# Designing a nanobody against a ribonuclease P protein

The target is the protein component of ribonuclease P, the enzyme that trims precursor tRNAs, from a Parcubacteria group bacterium.

Target sequence: MLPFKNRIKKEKDFRKVFNAGKFVSLDFVSIKFSSNNLAETRFGFIVSKKVSKKAVTRNRLKRIFREQTRLNLKNIKPGLDVVVIVKSSQITSVEARRILLELFKRANILNQ

Starting nanobody, 112 residues: EVQLVESGGGLVQAGGSLRLSCVASGIDVDDNVMAWYRQPPGNERDWVATIVADLTFYADSVKGRFTVSRDNAKNTLYLQMNSLEPEDTATYYCWDYENQIWGQGTLVTVSS

Modelled complex:
């Protein structure tokens, strides 16, 4: 499970990411991210009811993306707030891993 | 080709209301991360609001007065502006984060 210290929790912190920051998209997944002046990188996950009306499906997608993010934490630069936006209900764990790694690479937020 | 066309600007007295429209082509408004910005005369563009999935985020200066929405059937992004103040005078632009494209803008003038 993604550690609590690596989670964006406050609306104002989401708002700051959407006010400023960079945006990258791939295969129905997007990230928006900006500096946070903290020691840790934090993540937020957005899946709309439009992607699926079923809460079970939306929660499954959030869980998949949180777990793939957790598995890559050591490879991610510190000091960022990153919002992950999921726009399809048909993404498997294997696909989520591939998409997230490529997005992080394109965003230049991976360690050397 | 992606195009964004704003409309609904005009002259309004302080305390009044306007609804701006941003009609999109080449994208599905509901699938993208979209925003409203404004440029006061002689100033830089300022962030107004962002809509992502079912969530909306607002600049402090407009929170409680402005509402972003979208209509999939018309492929249109809206900005409902209430309790307008002279400081809201600006050219208003819609922005598509994914394609990084602006509309042409629509002028709003708020008189005292």
């Amino acid at each position: 499970m993604l550690p609590f210290k690596n989670r964006i929790k406050k609306e104002k912190d989401f708002r700051k990411v959407f006010n400023a920051g960079k945006f990258v998209s791939l295969d129905f997944v997007s990230i928006k991210f900006s500096s946070n002046n903290l020691a840790e990188t934090r993540f937020g996950f957005i899946v709309s009811k439009k992607v699926s009306k079923k809460a079970v499906t939306r929660n499954r997608l959030k869980r998949i993306f949180r777990e793939q993010t957790r598995l890559n934490l050591k490879n991610i630069k510190p000091g960022l707030d990153v919002v992950v936006i999921v726009k399809s209900s048909q993404i498997t764990s294997v696909e989520a891993r591939r998409i997230l790694l490529e997005l992080f690479k394109r965003a230049n937020i991976l360690n050397q | 080709e992606v195009q964004l066309v704003e409309s609904g600007g005009g002259l309004v007295q302080a305390g009044g209301s306007l609804r701006l429209s941003c009609v999109a082509s080449g994208i599905d408004v509901d699938d993208n991360v979209m925003a409203w910005y404004r440029q006061p005369p002689g100033n830089e563009r300022d962030w107004v609001a962002t809509i992502v999935a079912d969530l909306t985020f607002y600049a402090d200066s407009v929170k409680g007065r402005f509402t972003v929405s979208r209509d999939n059937a018309k492929n249109t992004l809206y900005l409902q502006m209430n309790s307008l103040e002279p400081e809201d005078t600006a050219t208003y632009y819609c922005w598509d984060y994914e394609n990084q494209i602006w509309g042409q803008g629509t002028l709003v003038t708020v008189s005292s």

The site spans a helical stretch (Glu11, Phe14, Arg15, Phe18, Asn19), a strand surface (including Phe23, Lys32, Ile46 and Ile85) and loops carrying Lys49, Lys50 and Lys87. Numbering is sequential along each chain and follows no antibody scheme.

Each round makes swaps in the nanobody and compares the result with the parent sequence, the best design so far. All structures and outcomes come from a prediction model, and real binding may differ.

1. Q: If we introduce Phe57Trp/Glu98Arg, should we expect the binder to improve? A: No, expect a steep decline. In the parent, CDR2's Phe57 rests against the target's Glu11, Phe14, Arg15 and Phe18, while CDR3's Glu98 forms a salt bridge with its Lys87. The variant cannot be placed reliably. Tryptophan may be too bulky, and arginine may repel the lysine.

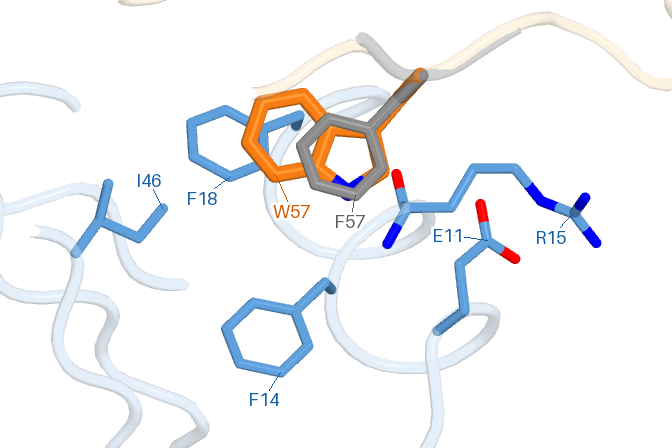
Phe57Trp laid onto the parent's pose near target Glu11, Phe14, Arg15 and Phe18, with the old side chain gray, the new one orange and target residues blue. In every panel, a dashed line is a polar contact in that particular model; the text follows the consensus of the predictions, so the two can differ.

2. Q: Is the Thr50Asp/Ala53Gly variant going to bind worse? A: Yes, far worse by prediction, with no dependable pose. These CDR2 residues originally touch the target's Phe18 and Ser48, respectively. Aspartate would put a charge against an aromatic ring, and glycine may loosen the loop.

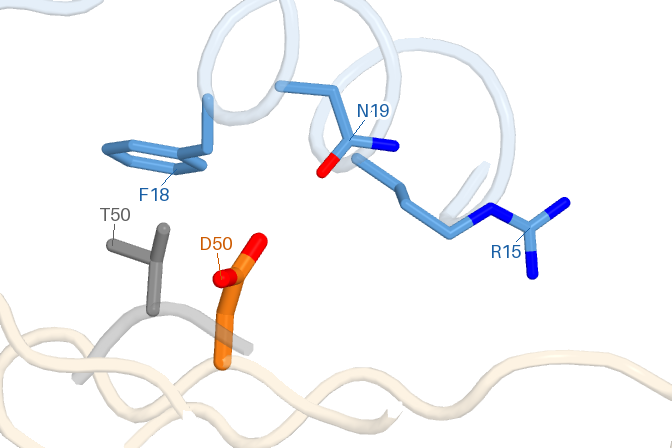
Thr50Asp beside target Arg15, Phe18 and Asn19.

3. Q: Does Asp30Tyr/Leu55Tyr impair binding? A: Yes, predicted binding is impaired. CDR1's Asp30 gives up a salt bridge with the target's Lys50, and a larger, more polar ring replaces CDR2's Leu55 against its Ile46. The variant's placement is uncertain, so either swap could be responsible.

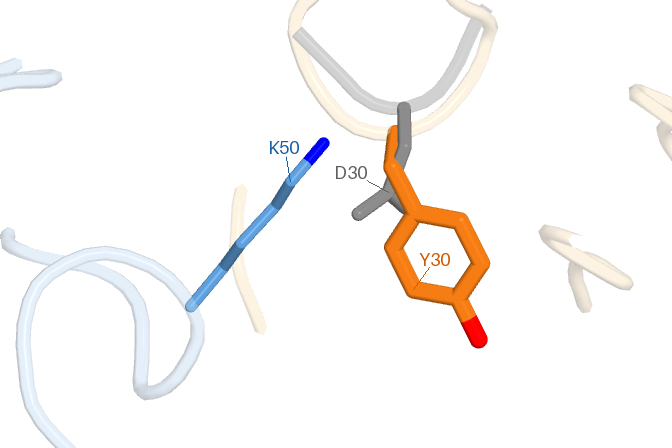
Asp30Tyr beside target Lys50.

4. Q: Is Leu55Phe/Phe57Glu better, worse or a tie? A: Much worse, the model predicts, and no clear pose emerges. Phenylalanine keeps position 55 hydrophobic, as suits the target's Ile46. Glutamate at 57 looks more suspect, since it brings a charge toward the target's Phe14, Phe18 and acidic Glu11.

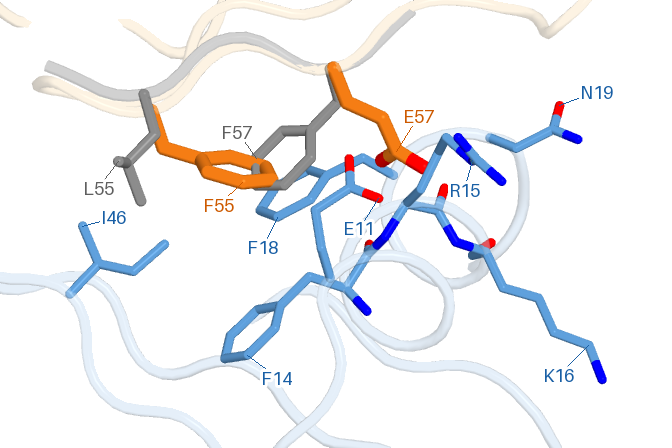
Leu55Phe/Phe57Glu laid onto the parent's pose near target Glu11, Phe14, Phe18 and Ile46.

5. Q: Would I regret ordering Thr50Lys/Phe57Pro/Tyr97Asp? A: Probably; predicted binding gets far worse, and the docking is unreliable. All three original residues engage the target's Phe18. CDR3's Tyr97 hydrogen bonds to its backbone and also leans on the target's Phe23 and Lys32. Losing two rings and adding two charges plausibly spoils this hydrophobic patch.

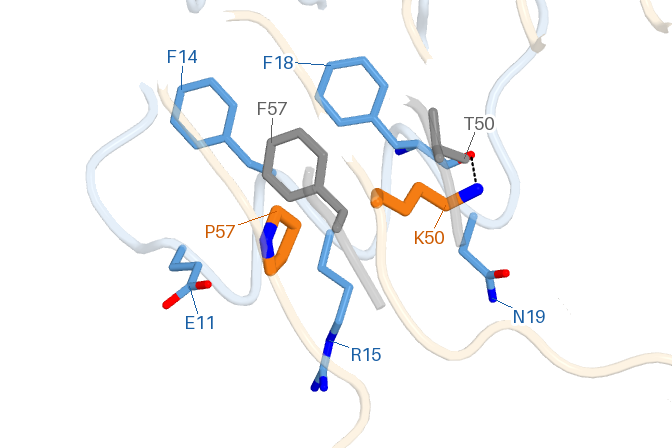
Thr50Lys and Phe57Pro near target Phe14, Arg15 and Phe18.

6. Q: Should we expect Asp54Leu/Phe57Pro to improve the binder? A: No, expect a large drop, with no trustworthy pose. CDR2's Asp54 only grazes the target's Lys49, so it has little contact to lose. Proline seems the likelier problem, as it removes the ring facing the target helix and constrains the binder's backbone.

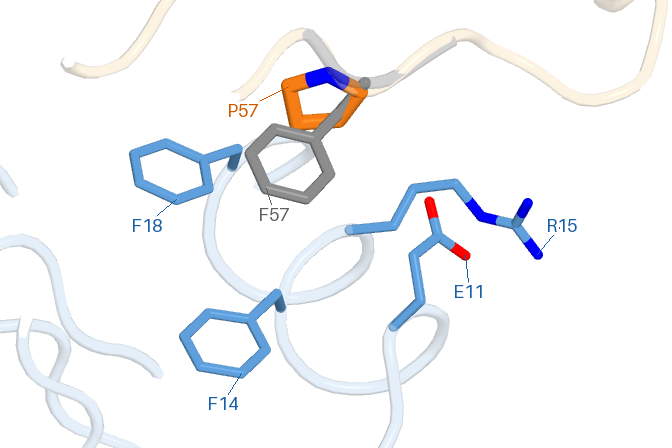
Phe57Pro laid onto the parent's pose near target Glu11, Phe14, Arg15 and Phe18.

7. Q: Will Asp31Gly/Tyr97Trp bind worse? A: No, it is predicted to bind better, and becomes the parent sequence. CDR1's position 31 loses its salt bridge to the target's Lys50 and merely brushes Lys87. Trp97 lies against the target's Ala20, Phe23 and Lys32. Tyrosine's hydrogen bond to the target's Phe18 backbone goes, but the binder's Thr50 gains one there. The broader ring may help, though glycine could contribute too.

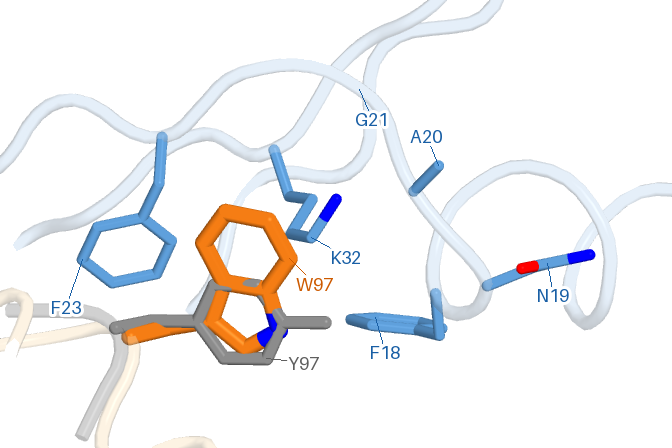
Tyr97Trp among target Phe18, Ala20, Phe23 and Lys32.

8. Q: Does Phe57Asp/Glu98Trp impair binding? A: Yes, severely in the prediction, leaving the pose unresolved. The parent's Glu98 touches the target's Phe23, hydrogen bonds to Ser25 and pairs with Lys87. Tryptophan cannot supply that charge, and aspartate is probably too small and polar to replace Phe57 against the helix.

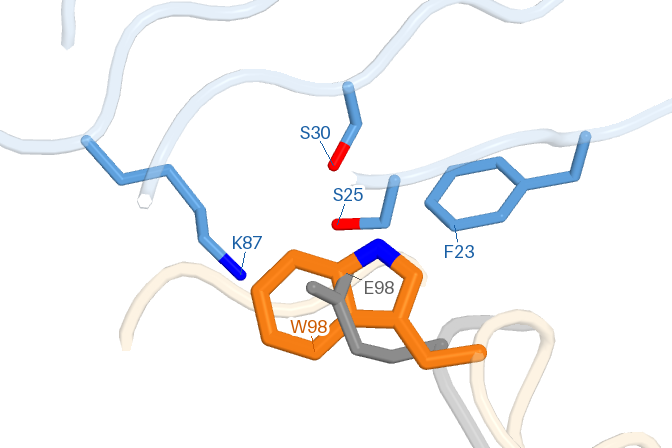
Glu98Trp laid onto the parent's pose near target Phe23, Ser25, Ser30 and Lys87.

9. Q: How would you tag Ala53Leu/Asp54Trp/Phe57Met: better, worse or tie? A: Far worse, as modelled, with no convincing placement. In this parent, Ala53 touches the target's Ser48, and Asp54 hydrogen bonds to its Lys49 backbone. Bigger side chains may crowd that loop, while methionine lacks the flat face of Phe57.

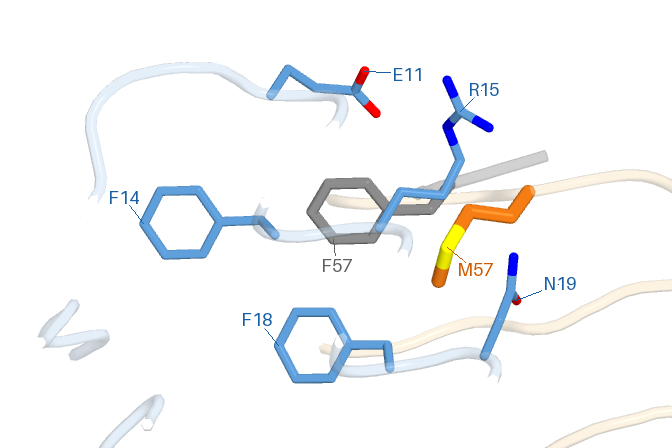
Phe57Met near target Phe14, Arg15 and Phe18.

10. Q: Is Asp30Asn/Asp54Ser something I'd regret ordering? A: Probably; predicted binding gets worse. Asp30 only skims the target's Lys50, while Asp54 holds its Lys49 backbone. Neither replacement keeps a consistent contact, perhaps because both lose their attraction to the lysines and serine has little reach.

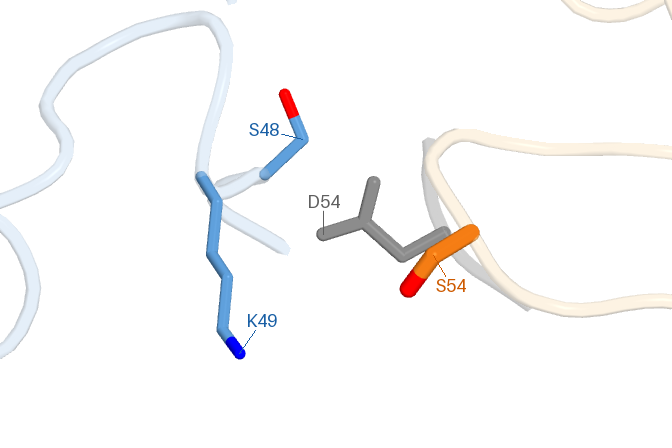
Asp54Ser beside target Ser48 and Lys49.

11. Q: If we introduce Asn32Tyr/Val33Phe, should the binder improve? A: No, expect a sharp decline and an uncertain pose. In CDR1, Asn32 just reaches the target's Lys87, and Val33 nestles against its Phe18 and Phe23. Two added rings may not fit where compact residues sat.

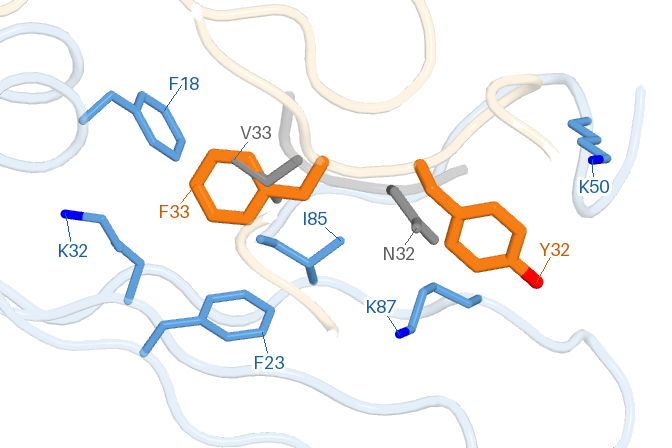
Asn32Tyr/Val33Phe near target Phe18, Phe23 and Lys87.

12. Q: Is Trp97Glu/Glu98Tyr going to bind worse? A: No, about equally by prediction, so the parent stays. Glu97 still touches the target's Phe23 and Lys32, and adds a salt bridge to the latter. Tyr98 rests on its Phe23 and Ser25 but gives up the Ser25 hydrogen bond and Lys87 bridge. The binder's Val33 also loses target Phe23, and Thr50 its hydrogen bond. Exchanging the places of ring and acid seems to balance out.

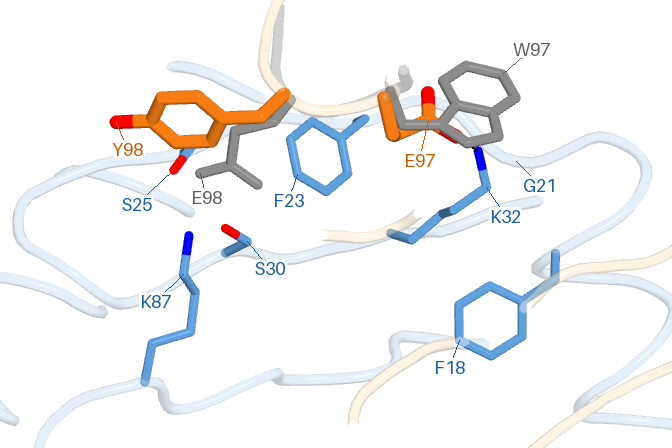
Trp97Glu/Glu98Tyr near target Phe23, Ser25, Lys32 and Lys87.

13. Q: Does Phe57Asp/Glu98Ile impair binding? A: Yes, predicted binding falls heavily, with no settled pose. Isoleucine cannot keep Glu98's polar links to the target's Ser25 and Lys87. The result matches round 8, which casts suspicion on the shared Phe57Asp, although both rounds also remove Glu98.

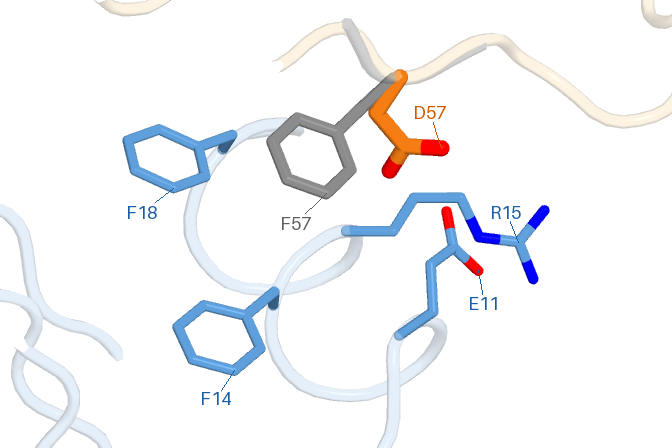
Phe57Asp laid onto the parent's pose near target Glu11, Phe14, Arg15 and Phe18.

14. Q: Better, worse or tie for Asp30Tyr/Asp54Gln? A: Better, the model predicts, and both swaps carry forward. Tyr30 lies against the target's Lys50, which aspartate hardly reached. Gln54 keeps the hydrogen bond to the target's Lys49 backbone and adds one to that of Val47, plausibly through its longer reach and donor amide. Asp30Tyr also appeared in round 3, with a different partner and parent, so context evidently matters.

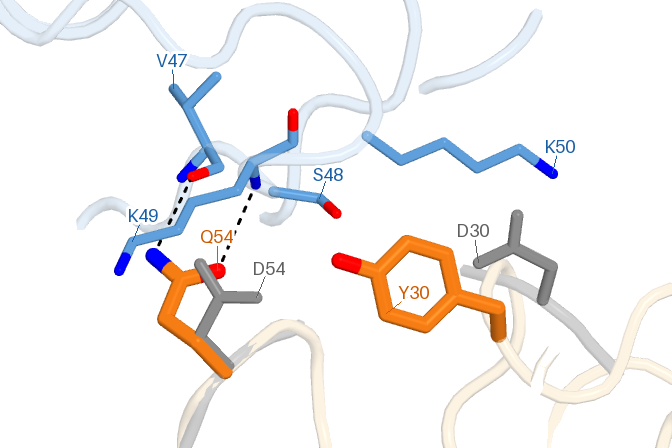
Asp30Tyr/Asp54Gln beside target Val47, Ser48, Lys49 and Lys50.

15. Q: Would I regret ordering Phe57Ile/Tyr58Phe? A: Probably; predicted binding is far worse and the placement unreliable. CDR2's Tyr58 hydrogen bonds to the target's Arg15 through its own backbone, which phenylalanine could also do. That points toward Ile57, whose branched shape may fit the helix poorly despite being hydrophobic.

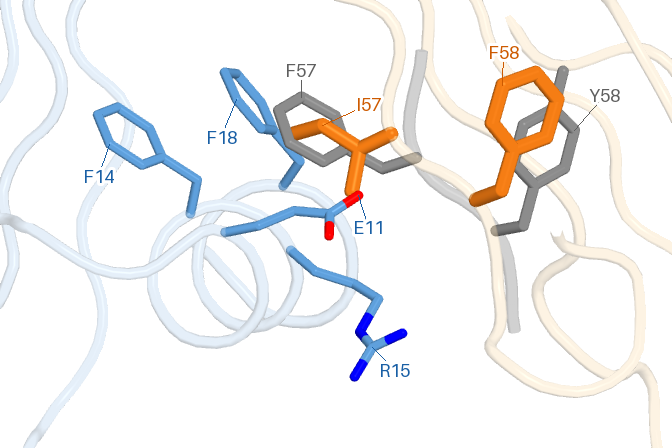
Phe57Ile/Tyr58Phe near target Phe14, Arg15 and Phe18.

16. Q: Should we expect Tyr30Asp/Gly31Leu/Gln100Lys to improve the binder? A: Yes, improvement is expected, and this becomes the parent sequence. The restored Asp30 still touches the target's Lys50, and Leu31 now leans on that lysine, which glycine only grazed. In CDR3, Lys100 turns a glancing contact with the target's Phe23 into a hydrogen bond to its backbone. Either new contact could explain the gain.

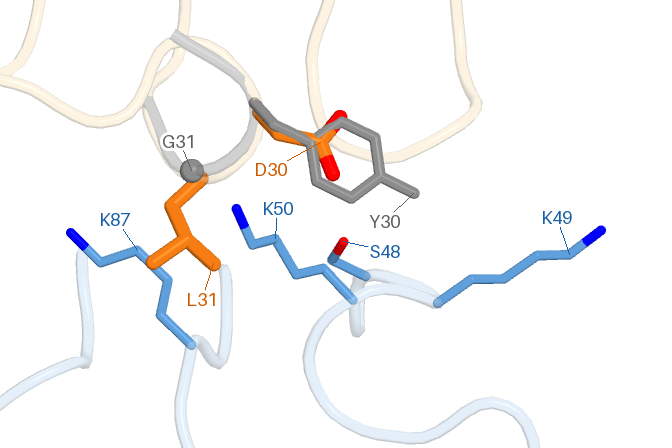
Tyr30Asp and Gly31Leu near target Lys49, Lys50 and Lys87.

17. Q: Will Asp30Leu/Glu98Phe bind worse? A: Yes, much worse in the model, with no clear pose. Asp30 sits against the target's Lys50, and Glu98 now hydrogen bonds to its Ser25 and Ser30 while pairing with Lys87. Removing both acids probably hurts on this basic surface. In round 12, a ring at 98 came with a new acid next door.

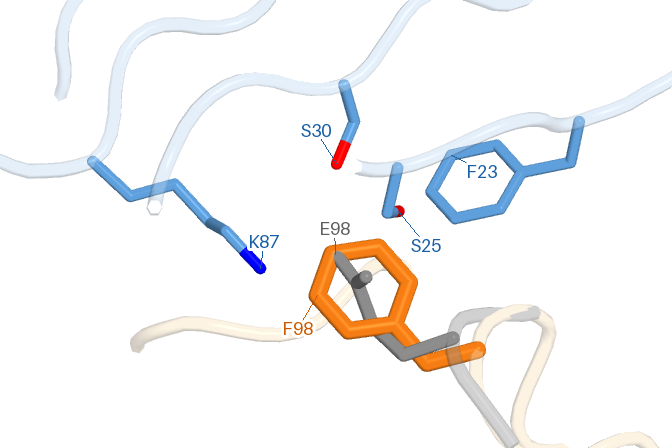
Glu98Phe near target Phe23, Ser25, Ser30 and Lys87.

18. Q: Does Val52Ile/Lys100Trp impair binding? A: Yes, predicted binding is greatly impaired. CDR2's Ile52 meets the same target residues as valine: Phe18, Ile46 and Ile85. Trp100 loses the hydrogen bond to the target's Phe23 backbone and only brushes that residue. Crowding at 52 is possible, but the contacts don't explain so large a drop.

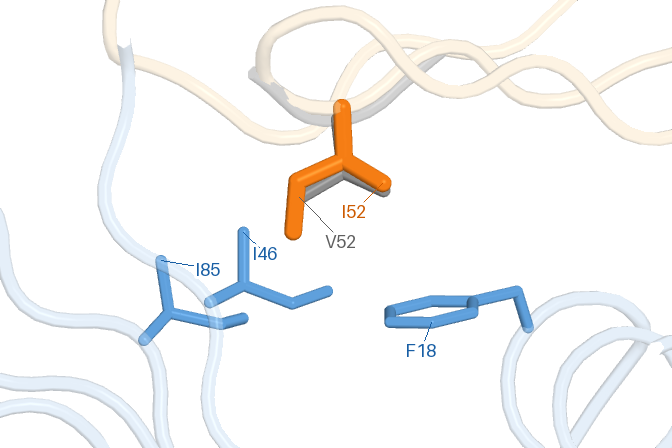
Val52Ile among target Phe18, Ile46 and Ile85.

19. Q: Is Val52Ala/Leu55Phe better, worse or a tie? A: Worse, by prediction. Ala52 keeps the target's Phe18 but no longer reaches Ile46 or Ile85, while Phe55 still touches Ile46 as leucine did. An underfilled hydrophobic patch at 52 is the likelier cause.

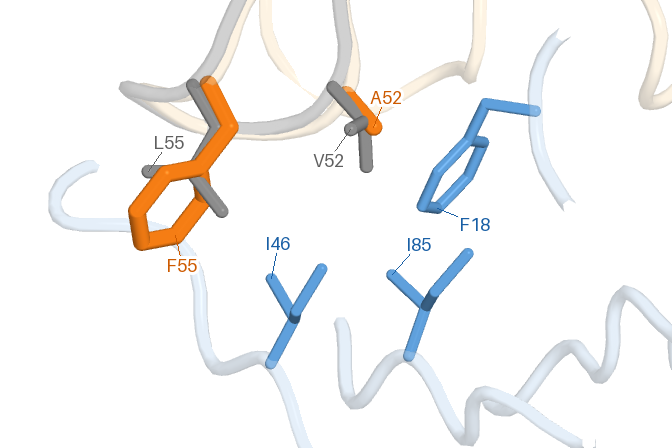
Val52Ala/Leu55Phe near target Phe18, Ile46 and Ile85.

The best design comes from round 16 and differs from the start by Asp31Leu/Asp54Gln/Tyr97Trp/Gln100Lys. It is predicted to bind far better than the starting nanobody, with a confidently modelled interface.

Final sequence: EVQLVESGGGLVQAGGSLRLSCVASGIDVDLNVMAWYRQPPGNERDWVATIVAQLTFYADSVKGRFTVSRDNAKNTLYLQMNSLEPEDTATYYCWDWENKIWGQGTLVTVSS

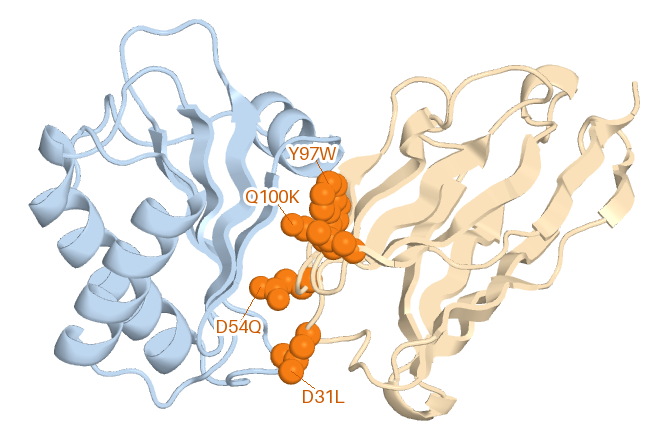
The final complex, with the target pale blue, the binder pale orange and side chains that differ from the start as orange spheres.

So what does this target want? The predictions favor a snug hydrophobic center around its Phe18, supplied by the binder's Val33, framework Trp47, Thr50, Val52 and Phe57, with Leu55 beside target Ile46. Every variant replacing Phe57 fares far worse, though each carries other swaps too. Valine looks the best size at 52, with the same caveat.

Around that center, the predictions favor Trp97 against target Phe23 and Lys32, Leu31 against target Lys50, and Gln54 and Lys100 hydrogen bonding to exposed target backbone. Acids suit the basic rim: in the final model, the binder's Asp28 pairs with Lys50, Asp60 with Arg15, and Glu98 with Lys87. Position 30 accommodates aspartate or tyrosine.

The modelled results argue against putting charge, proline or extra bulk into the center, shrinking its side chains, or removing CDR3's acid without supplying another nearby.